# Reading a Nanobody Interface on a DUF302 Domain Protein

The surface in question is the face of a helix near the start of the target, together with a neighbouring strand and the beginning of a second helix. The target is a DUF302 domain-containing protein from Gammaproteobacteria, possibly shown as one domain only. The binder is a nanobody, a single antibody domain that reaches its target mainly through three loops, CDR1, CDR2 and CDR3.

Every structure and every outcome here is computed, not measured, and may be mistaken.

Target sequence: MIYKKQTAKSVTTAFEAMQAAVKAHGFGVLHTYDFKQTLADKGFPLAHGCIVMEVCNPKQASEVLAMDMALNMALPCRVSIYEQDGTTWIGMVPPTEQLSLISGDERIAEAARGVEAAMKEMIDEAA
Starting binder sequence: EVQLVESGGGLVQPGGSLRLSCTTSTSFSRVFLMGWYRQAPGKQRELVASIGSDGDTYYADSMKGRFTISRDNARNTVFLEMNNLTTEDTAVYYCNAKVRMSGGRLEDYWGQGTQVTVSS

The two are predicted to dock like this:
Amino acid sequence: MIYKKQTAKSVTTAFEAMQAAVKAHGFGVLHTYDFKQTLADKGFPLAHGCIVMEVCNPKQASEVLAMDMALNMALPCRVSIYEQDGTTWIGMVPPTEQLSLISGDERIAEAARGVEAAMKEMIDEAA
Amino acid sequence: EVQLVESGGGLVQPGGSLRLSCTTSTSFSRVFLMGWYRQAPGKQRELVASIGSDGDTYYADSMKGRFTISRDNARNTVFLEMNNLTTEDTAVYYCNAKVRMSGGRLEDYWGQGTQVTVSS
Repeated sequence: MIYKKQTAKSVTTAFEAMQAAVKAHGFGVLHTYDFKQTLADKGFPLAHGCIVMEVCNPKQASEVLAMDMALNMALPCRVSIYEQDGTTWIGMVPPTEQLSLISGDERIAEAARGVEAAMKEMIDEAA
Repeated sequence: EVQLVESGGGLVQPGGSLRLSCTTSTSFSRVFLMGWYRQAPGKQRELVASIGSDGDTYYADSMKGRFTISRDNARNTVFLEMNNLTTEDTAVYYCNAKVRMSGGRLEDYWGQGTQVTVSS
């Protein structure tokens, strides 16, 4: 199930708030993509803003990859900031949903819950 | 390579004002977001204010009402008006630009910083 929050902020302002929240929680932003611009550059205009952030805690990533390298296919965590129907949203597919597709190991599920809780707090703070 | 050139720093008395400026070497059409950050001795770099390509602004809570960010698209320049300065505003102020690269990735560029010192 998707976790998302509505915000009165613009995409750019929500991005700054999210960047601050990620830092405050000891996570980092590895890369950020302006998806609207990416599509426009390739000749496929998109009317609505869409920013995708790759969010990572390297220590936690290292720990889960030590358990099962296949988990790399669901890392880093992705957070999207996008416009829909005149509203700005900040959202993600929760880490617990993503990692459970790859592994049923309870230790991995526990790690995913921890990351997910932190990311929900970040989204709540930025919204 | 995108270059950012800051100016306007200096020494000012408490209660005084300064205007910082930052000019980019690239067109603002490529710039997703411009911002000012500051770093005081012994502290982490912190956001002061930012302005998006849509003109929308964001301010750190402690800066609201005293600082104003603005942009001049024709000159590829962003400004920070700082009013009612206190000694706690003493820091190196850095300009940041998040520039849209081909392939859609946003890339951070930083200026070298400009010193702001608030002292009687």

Residues are numbered sequentially along each chain. In the starting model, the binder's CDR1 and CDR2 lie mostly over the target's first helix, around T12, T13, F15, E16 and A17. CDR3 runs along the target strand H31 to D34 and reaches Q37. Each mutant below is compared with the parent, the best design so far; the first parent is the starting binder.

## Trial 1: Y58P

Problem. True or false: the Y58P variant, altered in CDR2, would outperform the parent in binding the target.

Solution. False; it is predicted to underperform, and the parent stays. In the parent, Y58 lies against the target's T13, E16 and A17. The model cannot place P58 reliably, so its contacts are unknown. A likely reason is that proline is too small to cover what the tyrosine ring covers.

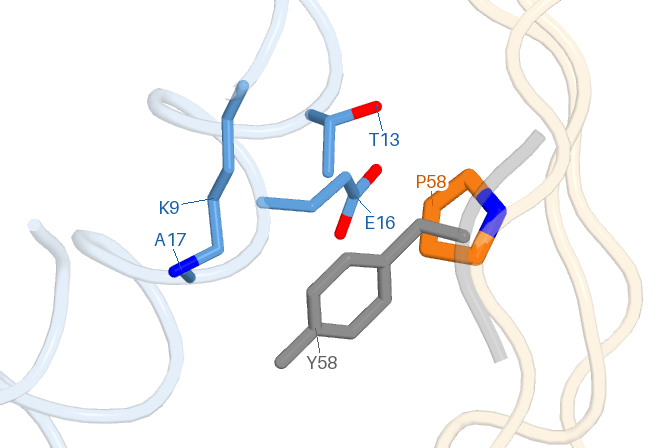
Close-up of Y58P, with the old side chain gray, the new one orange and target residues K9, T13, E16 and A17 blue. In every panel, a dashed line is a polar contact in that particular model; the description keeps to bonds found in a majority of the models.

## Trial 2: Y58S

Problem. How would Y58S, at the same CDR2 position, change the binder's engagement with the target?

Solution. It is predicted to weaken engagement, so the parent is unchanged. Y58 again gives up its place against T13, E16 and A17, and the position of S58 is uncertain. Serine keeps a hydroxyl but has no ring, which suggests that a hydroxyl alone is not enough here.

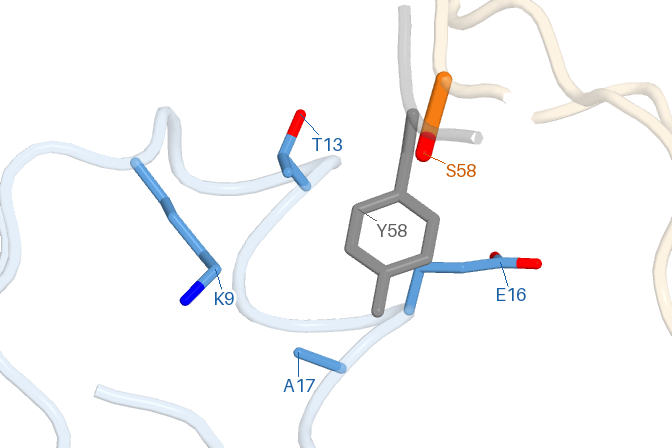
Close-up of Y58S, with target residues K9, T13, E16 and A17.

## Trial 3: L33F

Problem. Statement: L33F, in CDR1, would impair recognition of the target. True?

Solution. True; recognition is predicted to be impaired, and severely. The parent carries on. Its L33 sits against the target's F15 and E16, while the mutant's F33 has no dependable placement. Phenylalanine is also hydrophobic, so the trouble may be the bulk of its ring.

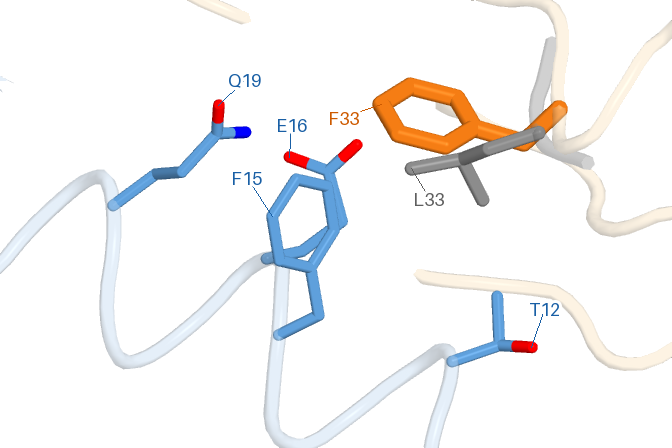
Close-up of L33F, with target residues T12, F15, E16 and Q19.

## Trial 4: G52K

Problem. Can you tell me whether G52K, in CDR2, improves or worsens binding to the target?

Solution. It worsens it by a wide margin, according to the prediction, and the parent stays. G52 only grazes the target's T12. Where K52 goes is unclear, but a long side chain may not fit where glycine has none.

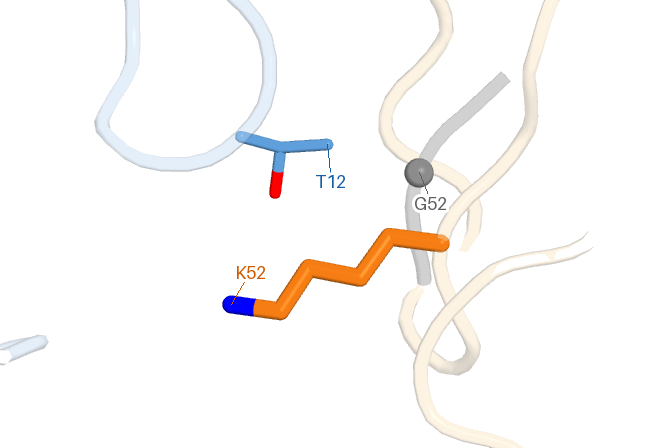
Close-up of G52K, with target residue T12.

## Trial 5: Y58A + G103Y

Problem. True or false: the Y58A + G103Y variant, with one substitution in CDR2 and one in CDR3, would outperform the parent in binding the target.

Solution. False; it is expected to underperform, and the parent is kept. Y58 covers T13, E16 and A17, and G103 has only a marginal contact with T38. Neither new residue is placed with confidence. Alanine probably leaves much of Y58's contact area empty, but the pair cannot show how much each substitution matters.

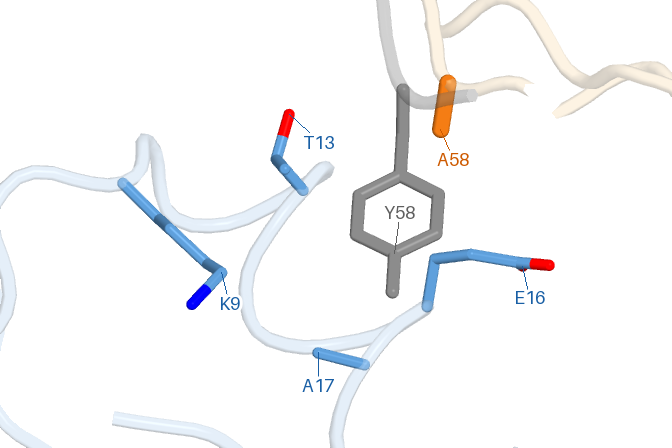
Close-up of Y58A, with target residues K9, T13, E16 and A17.

## Trial 6: F32A + Y58K

Problem. How would F32A + Y58K, in CDR1 and CDR2, change the binder's engagement with the target?

Solution. It weakens engagement greatly in the prediction, so the parent remains. F32 nestles among the target's T12, F15 and I51, and Y58 covers T13, E16 and A17. The replacements cannot be located reliably. Two aromatic rings vanish at once, a plausible cause, though the blame cannot be divided between them.

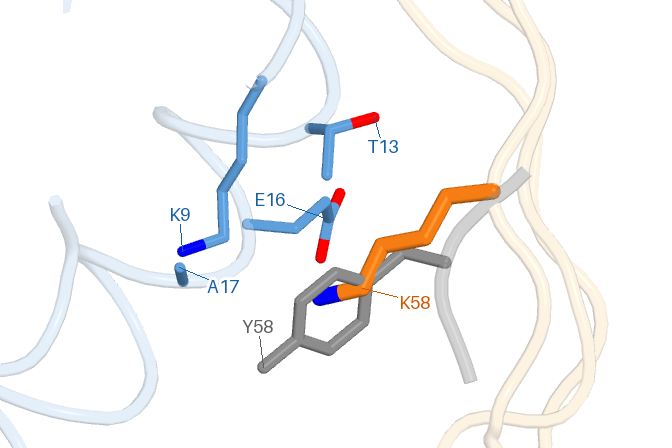
Close-up of Y58K, with target residues K9, T13, E16 and A17.

## Trial 7: G52Q

Problem. Statement: G52Q, in CDR2, would impair recognition of the target. True?

Solution. True; a large loss of recognition is predicted, and the parent stands. G52 merely brushes T12, and Q52 has no trustworthy position. Glutamine is uncharged, unlike the lysine of G52K, so the shared problem may be length rather than charge.

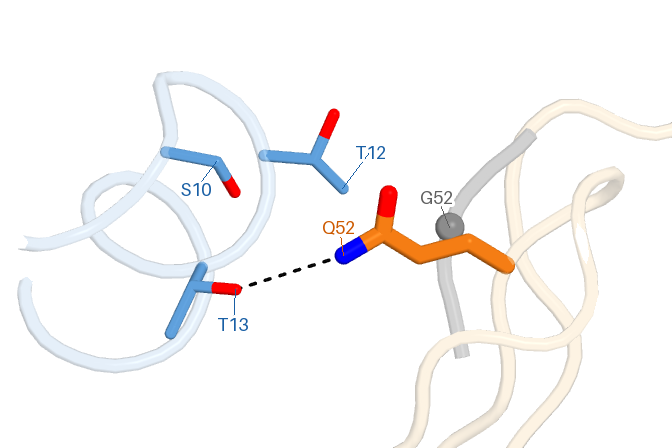
Close-up of G52Q, with target residues S10, T12 and T13.

## Trial 8: F32H + G104L

Problem. Can you tell me whether F32H + G104L, in CDR1 and CDR3, improves or worsens binding to the target?

Solution. It is predicted to worsen it, by a wide margin, and the parent continues. F32 contacts T12, F15 and I51, while G104 forms a backbone-to-backbone hydrogen bond with the target's D34. Neither replacement has a clear position. Histidine is more polar than phenylalanine and may suit F15 and I51 less well, but leucine at 104 could equally be responsible.

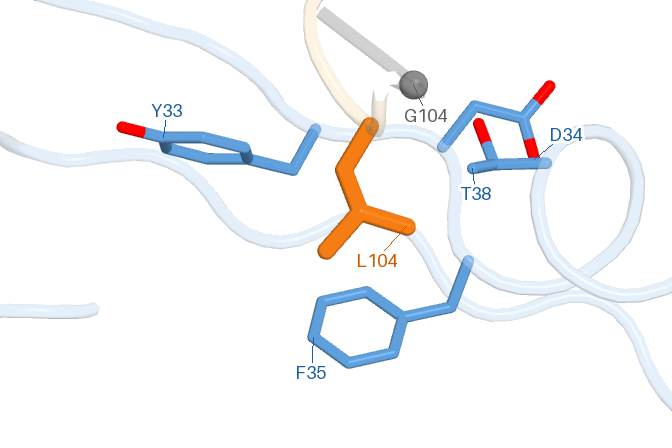
Close-up of G104L, with target residues Y33, D34, F35 and T38.

## Trial 9: R105L + L106M

Problem. True or false: the R105L + L106M variant, changed at two neighbouring CDR3 positions, would outperform the parent in binding the target.

Solution. False; the model expects it to underperform, and the parent is retained. R105 lies along H31 and Y33. L106 touches T32 and shares a backbone-to-backbone hydrogen bond with it. The mutant's contacts here are unresolved, so they do not explain the loss or assign it to either substitution.

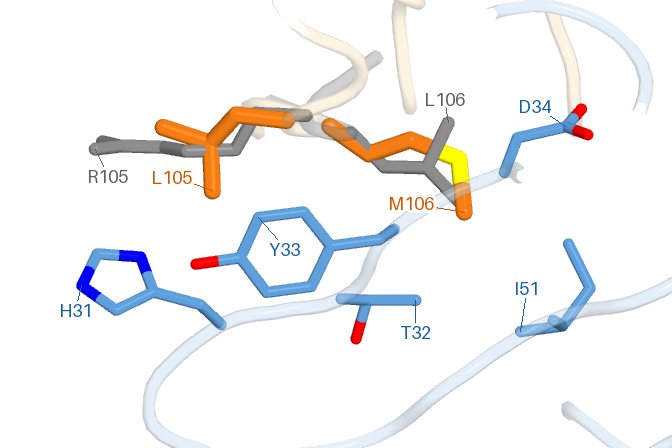
Close-up of R105L and L106M, with target residues H31, T32, Y33, D34 and I51.

## Trial 10: Y58F + L106W

Problem. How would Y58F + L106W, in CDR2 and CDR3, change the binder's engagement with the target?

Solution. It is predicted to weaken engagement severely, leaving the parent in place. Y58 covers T13, E16 and A17; L106 meets T32 through both its side chain and its backbone. Neither new side chain is confidently placed. Phenylalanine lacks only tyrosine's hydroxyl, whereas tryptophan is much bulkier than leucine, so bulk at 106 is one possible cause, not an isolated one.

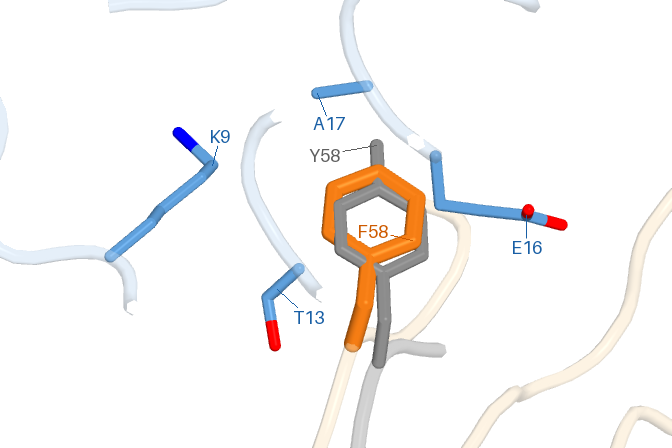
Close-up of Y58F, with target residues K9, T13, E16 and A17.

## Trial 11: R100I

Problem. Statement: R100I, in CDR3, would impair recognition of the target. True?

Solution. Not true; recognition is predicted to improve greatly, and the mutant becomes the parent. R100 forms a salt bridge with the target's D34 and touches Q37. I100 gives up that charge pairing but still lies against both residues. Elsewhere, the binder's R30 now contacts Q37 and forms a salt bridge with D41, and F32 reaches V11; R45 loses its backbone hydrogen bond to K23. The new R30 salt bridge may compensate for the lost one.

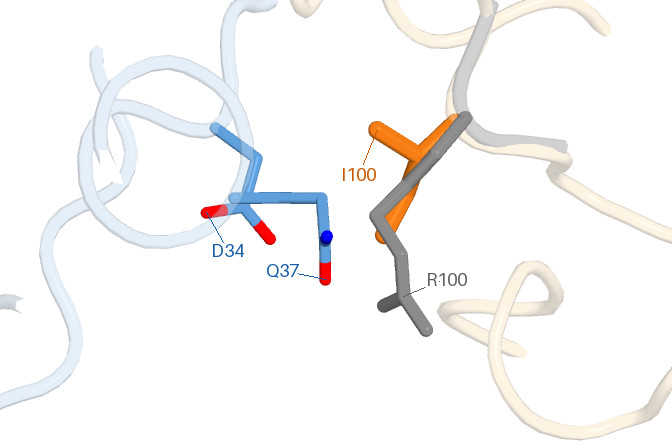
Close-up of R100I, with target residues D34 and Q37.

## Trial 12: L33M

Problem. Can you tell me whether L33M, in CDR1, improves or worsens binding to the target?

Solution. It is predicted to improve it, and this mutant is the new parent. L33 contacts F15 and E16; M33 keeps both and adds T12. D54 also comes to rest on T12, while F32 loses V11. Methionine is longer and more flexible than leucine, which may let it reach further without a ring's bulk.

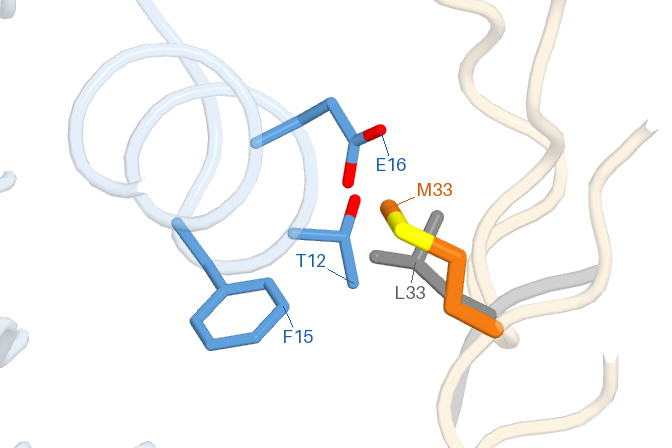
Close-up of L33M, with target residues T12, F15 and E16.

## Trial 13: G55L + D56G

Problem. True or false: the G55L + D56G variant, with adjacent CDR2 substitutions, would outperform the parent in binding the target.

Solution. True; it is predicted to outperform it, and it takes over as parent. D56 has hydrogen bonds to S10 and T13, whereas G56 only skims S10, T12 and T13. Position 55 has no steady target contact before or after. Meanwhile, D54 gains hydrogen bonds to the backbone of V11 and T12, and T57 gains one to T13 through its own backbone. These may offset what D56 gave, though the pair hides each substitution's share.

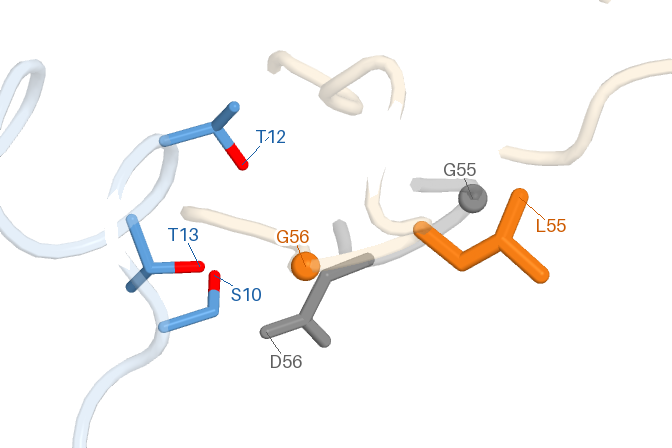
Close-up of G55L and D56G, with target residues S10, T12 and T13.

## Trial 14: F32L + L106N

Problem. How would F32L + L106N, in CDR1 and CDR3, change the binder's engagement with the target?

Solution. It is predicted to weaken engagement, so the parent stays. L32 keeps F15 and I51 but loses T12. N106 gains side-chain hydrogen bonding at T32 and touches Y33, yet gives up L106's contact with F15. S50 gains a hydrogen bond to E16, while M33 loses E16 and G104 loses its backbone bond to D34. Added polar contacts may not repay the lost hydrophobic ones; the two substitutions remain entangled.

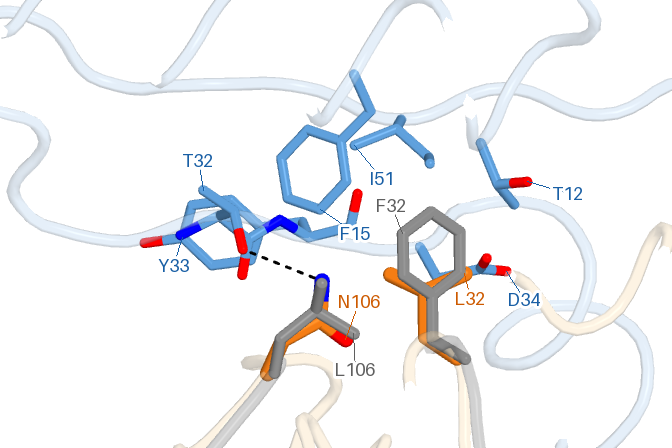
Close-up of F32L and L106N, with target residues T12, F15, T32, Y33, D34 and I51.

## Trial 15: Y58L

Problem. Statement: Y58L, in CDR2, would impair recognition of the target. True?

Solution. True; the predicted impairment is large, and the parent is kept. Its Y58 contacts E16 and A17; L58 contacts T13 and E16 instead. Y37 gains a hydrogen bond to E16, but M33 loses F15 and T57 loses its backbone bond to T13. Leucine is hydrophobic but not aromatic, so greasiness alone seems insufficient.

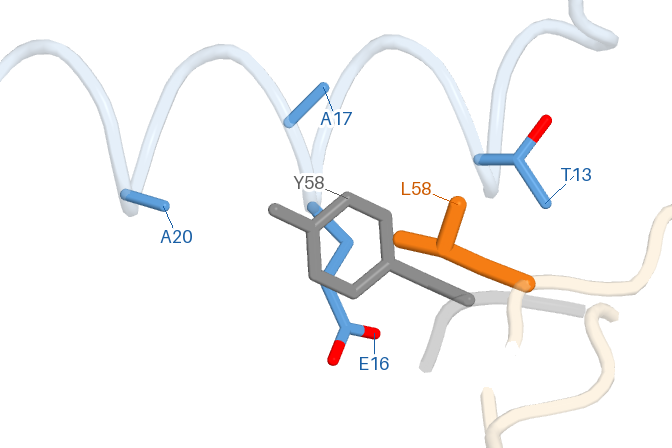
Close-up of Y58L, with target residues T13, E16, A17 and A20.

## Trial 16: G104N

Problem. Can you tell me whether G104N, in CDR3, improves or worsens binding to the target?

Solution. It worsens it by a wide margin in the prediction, and the parent holds. N104 keeps G104's backbone-to-backbone hydrogen bond with D34 and even adds contacts with Y33 and T38. The contacts therefore do not explain the loss.

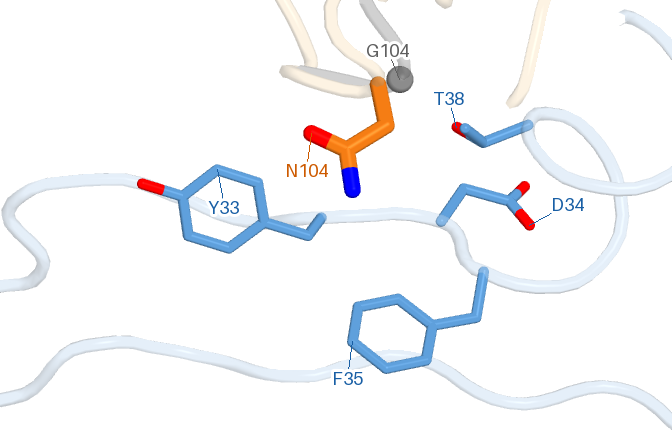
Close-up of G104N, with target residues Y33, D34, F35 and T38.

## Trial 17: I100L

Problem. True or false: the I100L variant, altered in CDR3, would outperform the parent in binding the target.

Solution. False; it is predicted to underperform, and the parent is unchanged. I100 touches D34 and Q37, but L100 keeps only Q37, and R30 no longer lies against Q37. The two side chains are equal in size and both hydrophobic, so their different branching may matter.

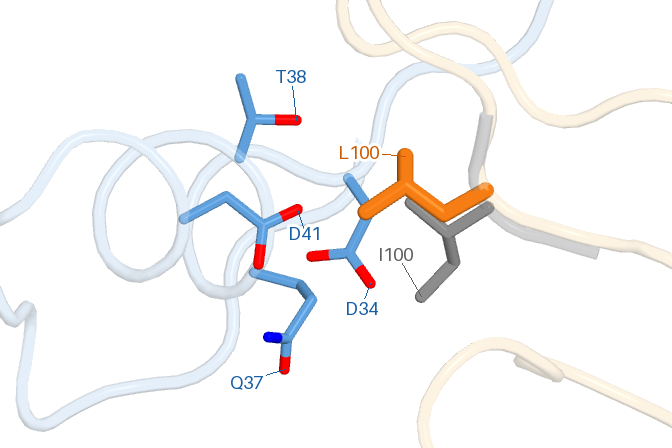
Close-up of I100L, with target residues D34, Q37, T38 and D41.

## The design that remains

The overall best is the G55L + D56G mutant, which also carries R100I and L33M. It is predicted to bind far better than the starting binder.

Final binder sequence: EVQLVESGGGLVQPGGSLRLSCTTSTSFSRVFMMGWYRQAPGKQRELVASIGSDLGTYYADSMKGRFTISRDNARNTVFLEMNNLTTEDTAVYYCNAKVIMSGGRLEDYWGQGTQVTVSS

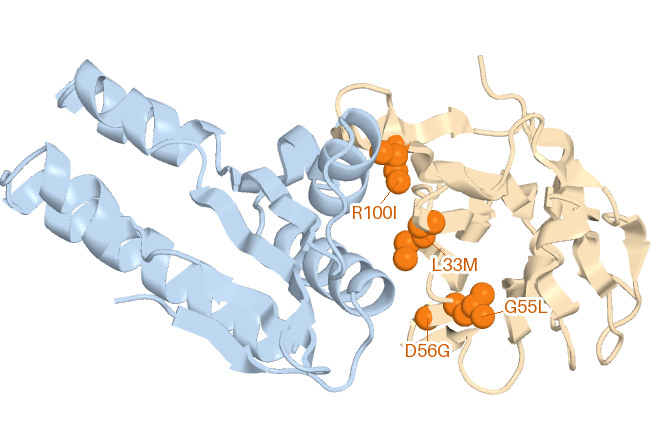
The whole final complex, with the target pale blue, the binder pale orange and the side chains that differ from the start as orange spheres.

## What this target wants from a binder

Over the first helix, the predictions favor hydrophobic and aromatic side chains. At 33, methionine beside T12, F15 and E16 is preferred to leucine, and phenylalanine is strongly disfavored. At 58, tyrosine beats every replacement tried, including proline, serine and leucine on their own. At 32, phenylalanine against T12, F15 and I51 looks worth keeping, though its replacements were only tried alongside other changes.

CDR2 appears to need compactness at 52, where lysine and glutamine both fare much worse than glycine. Leucine at 55 with glycine at 56 is favored as a pair, in a model where D54 bonds to S10, V11 and T12.

Along the strand, isoleucine at 100 is favored over both arginine and leucine, while R30 supplies the charge pairing with D41. Glycine at 104 should stay: asparagine alone is strongly disfavored, even with the bond to D34 intact. R105 and L106 are best left alone, with less certainty, because they were changed only in combinations.

The predictions thus advise against long side chains at 52, a bulky ring at 33, and any trade of Y58. They also caution that extra contacts do not guarantee a better predicted binder.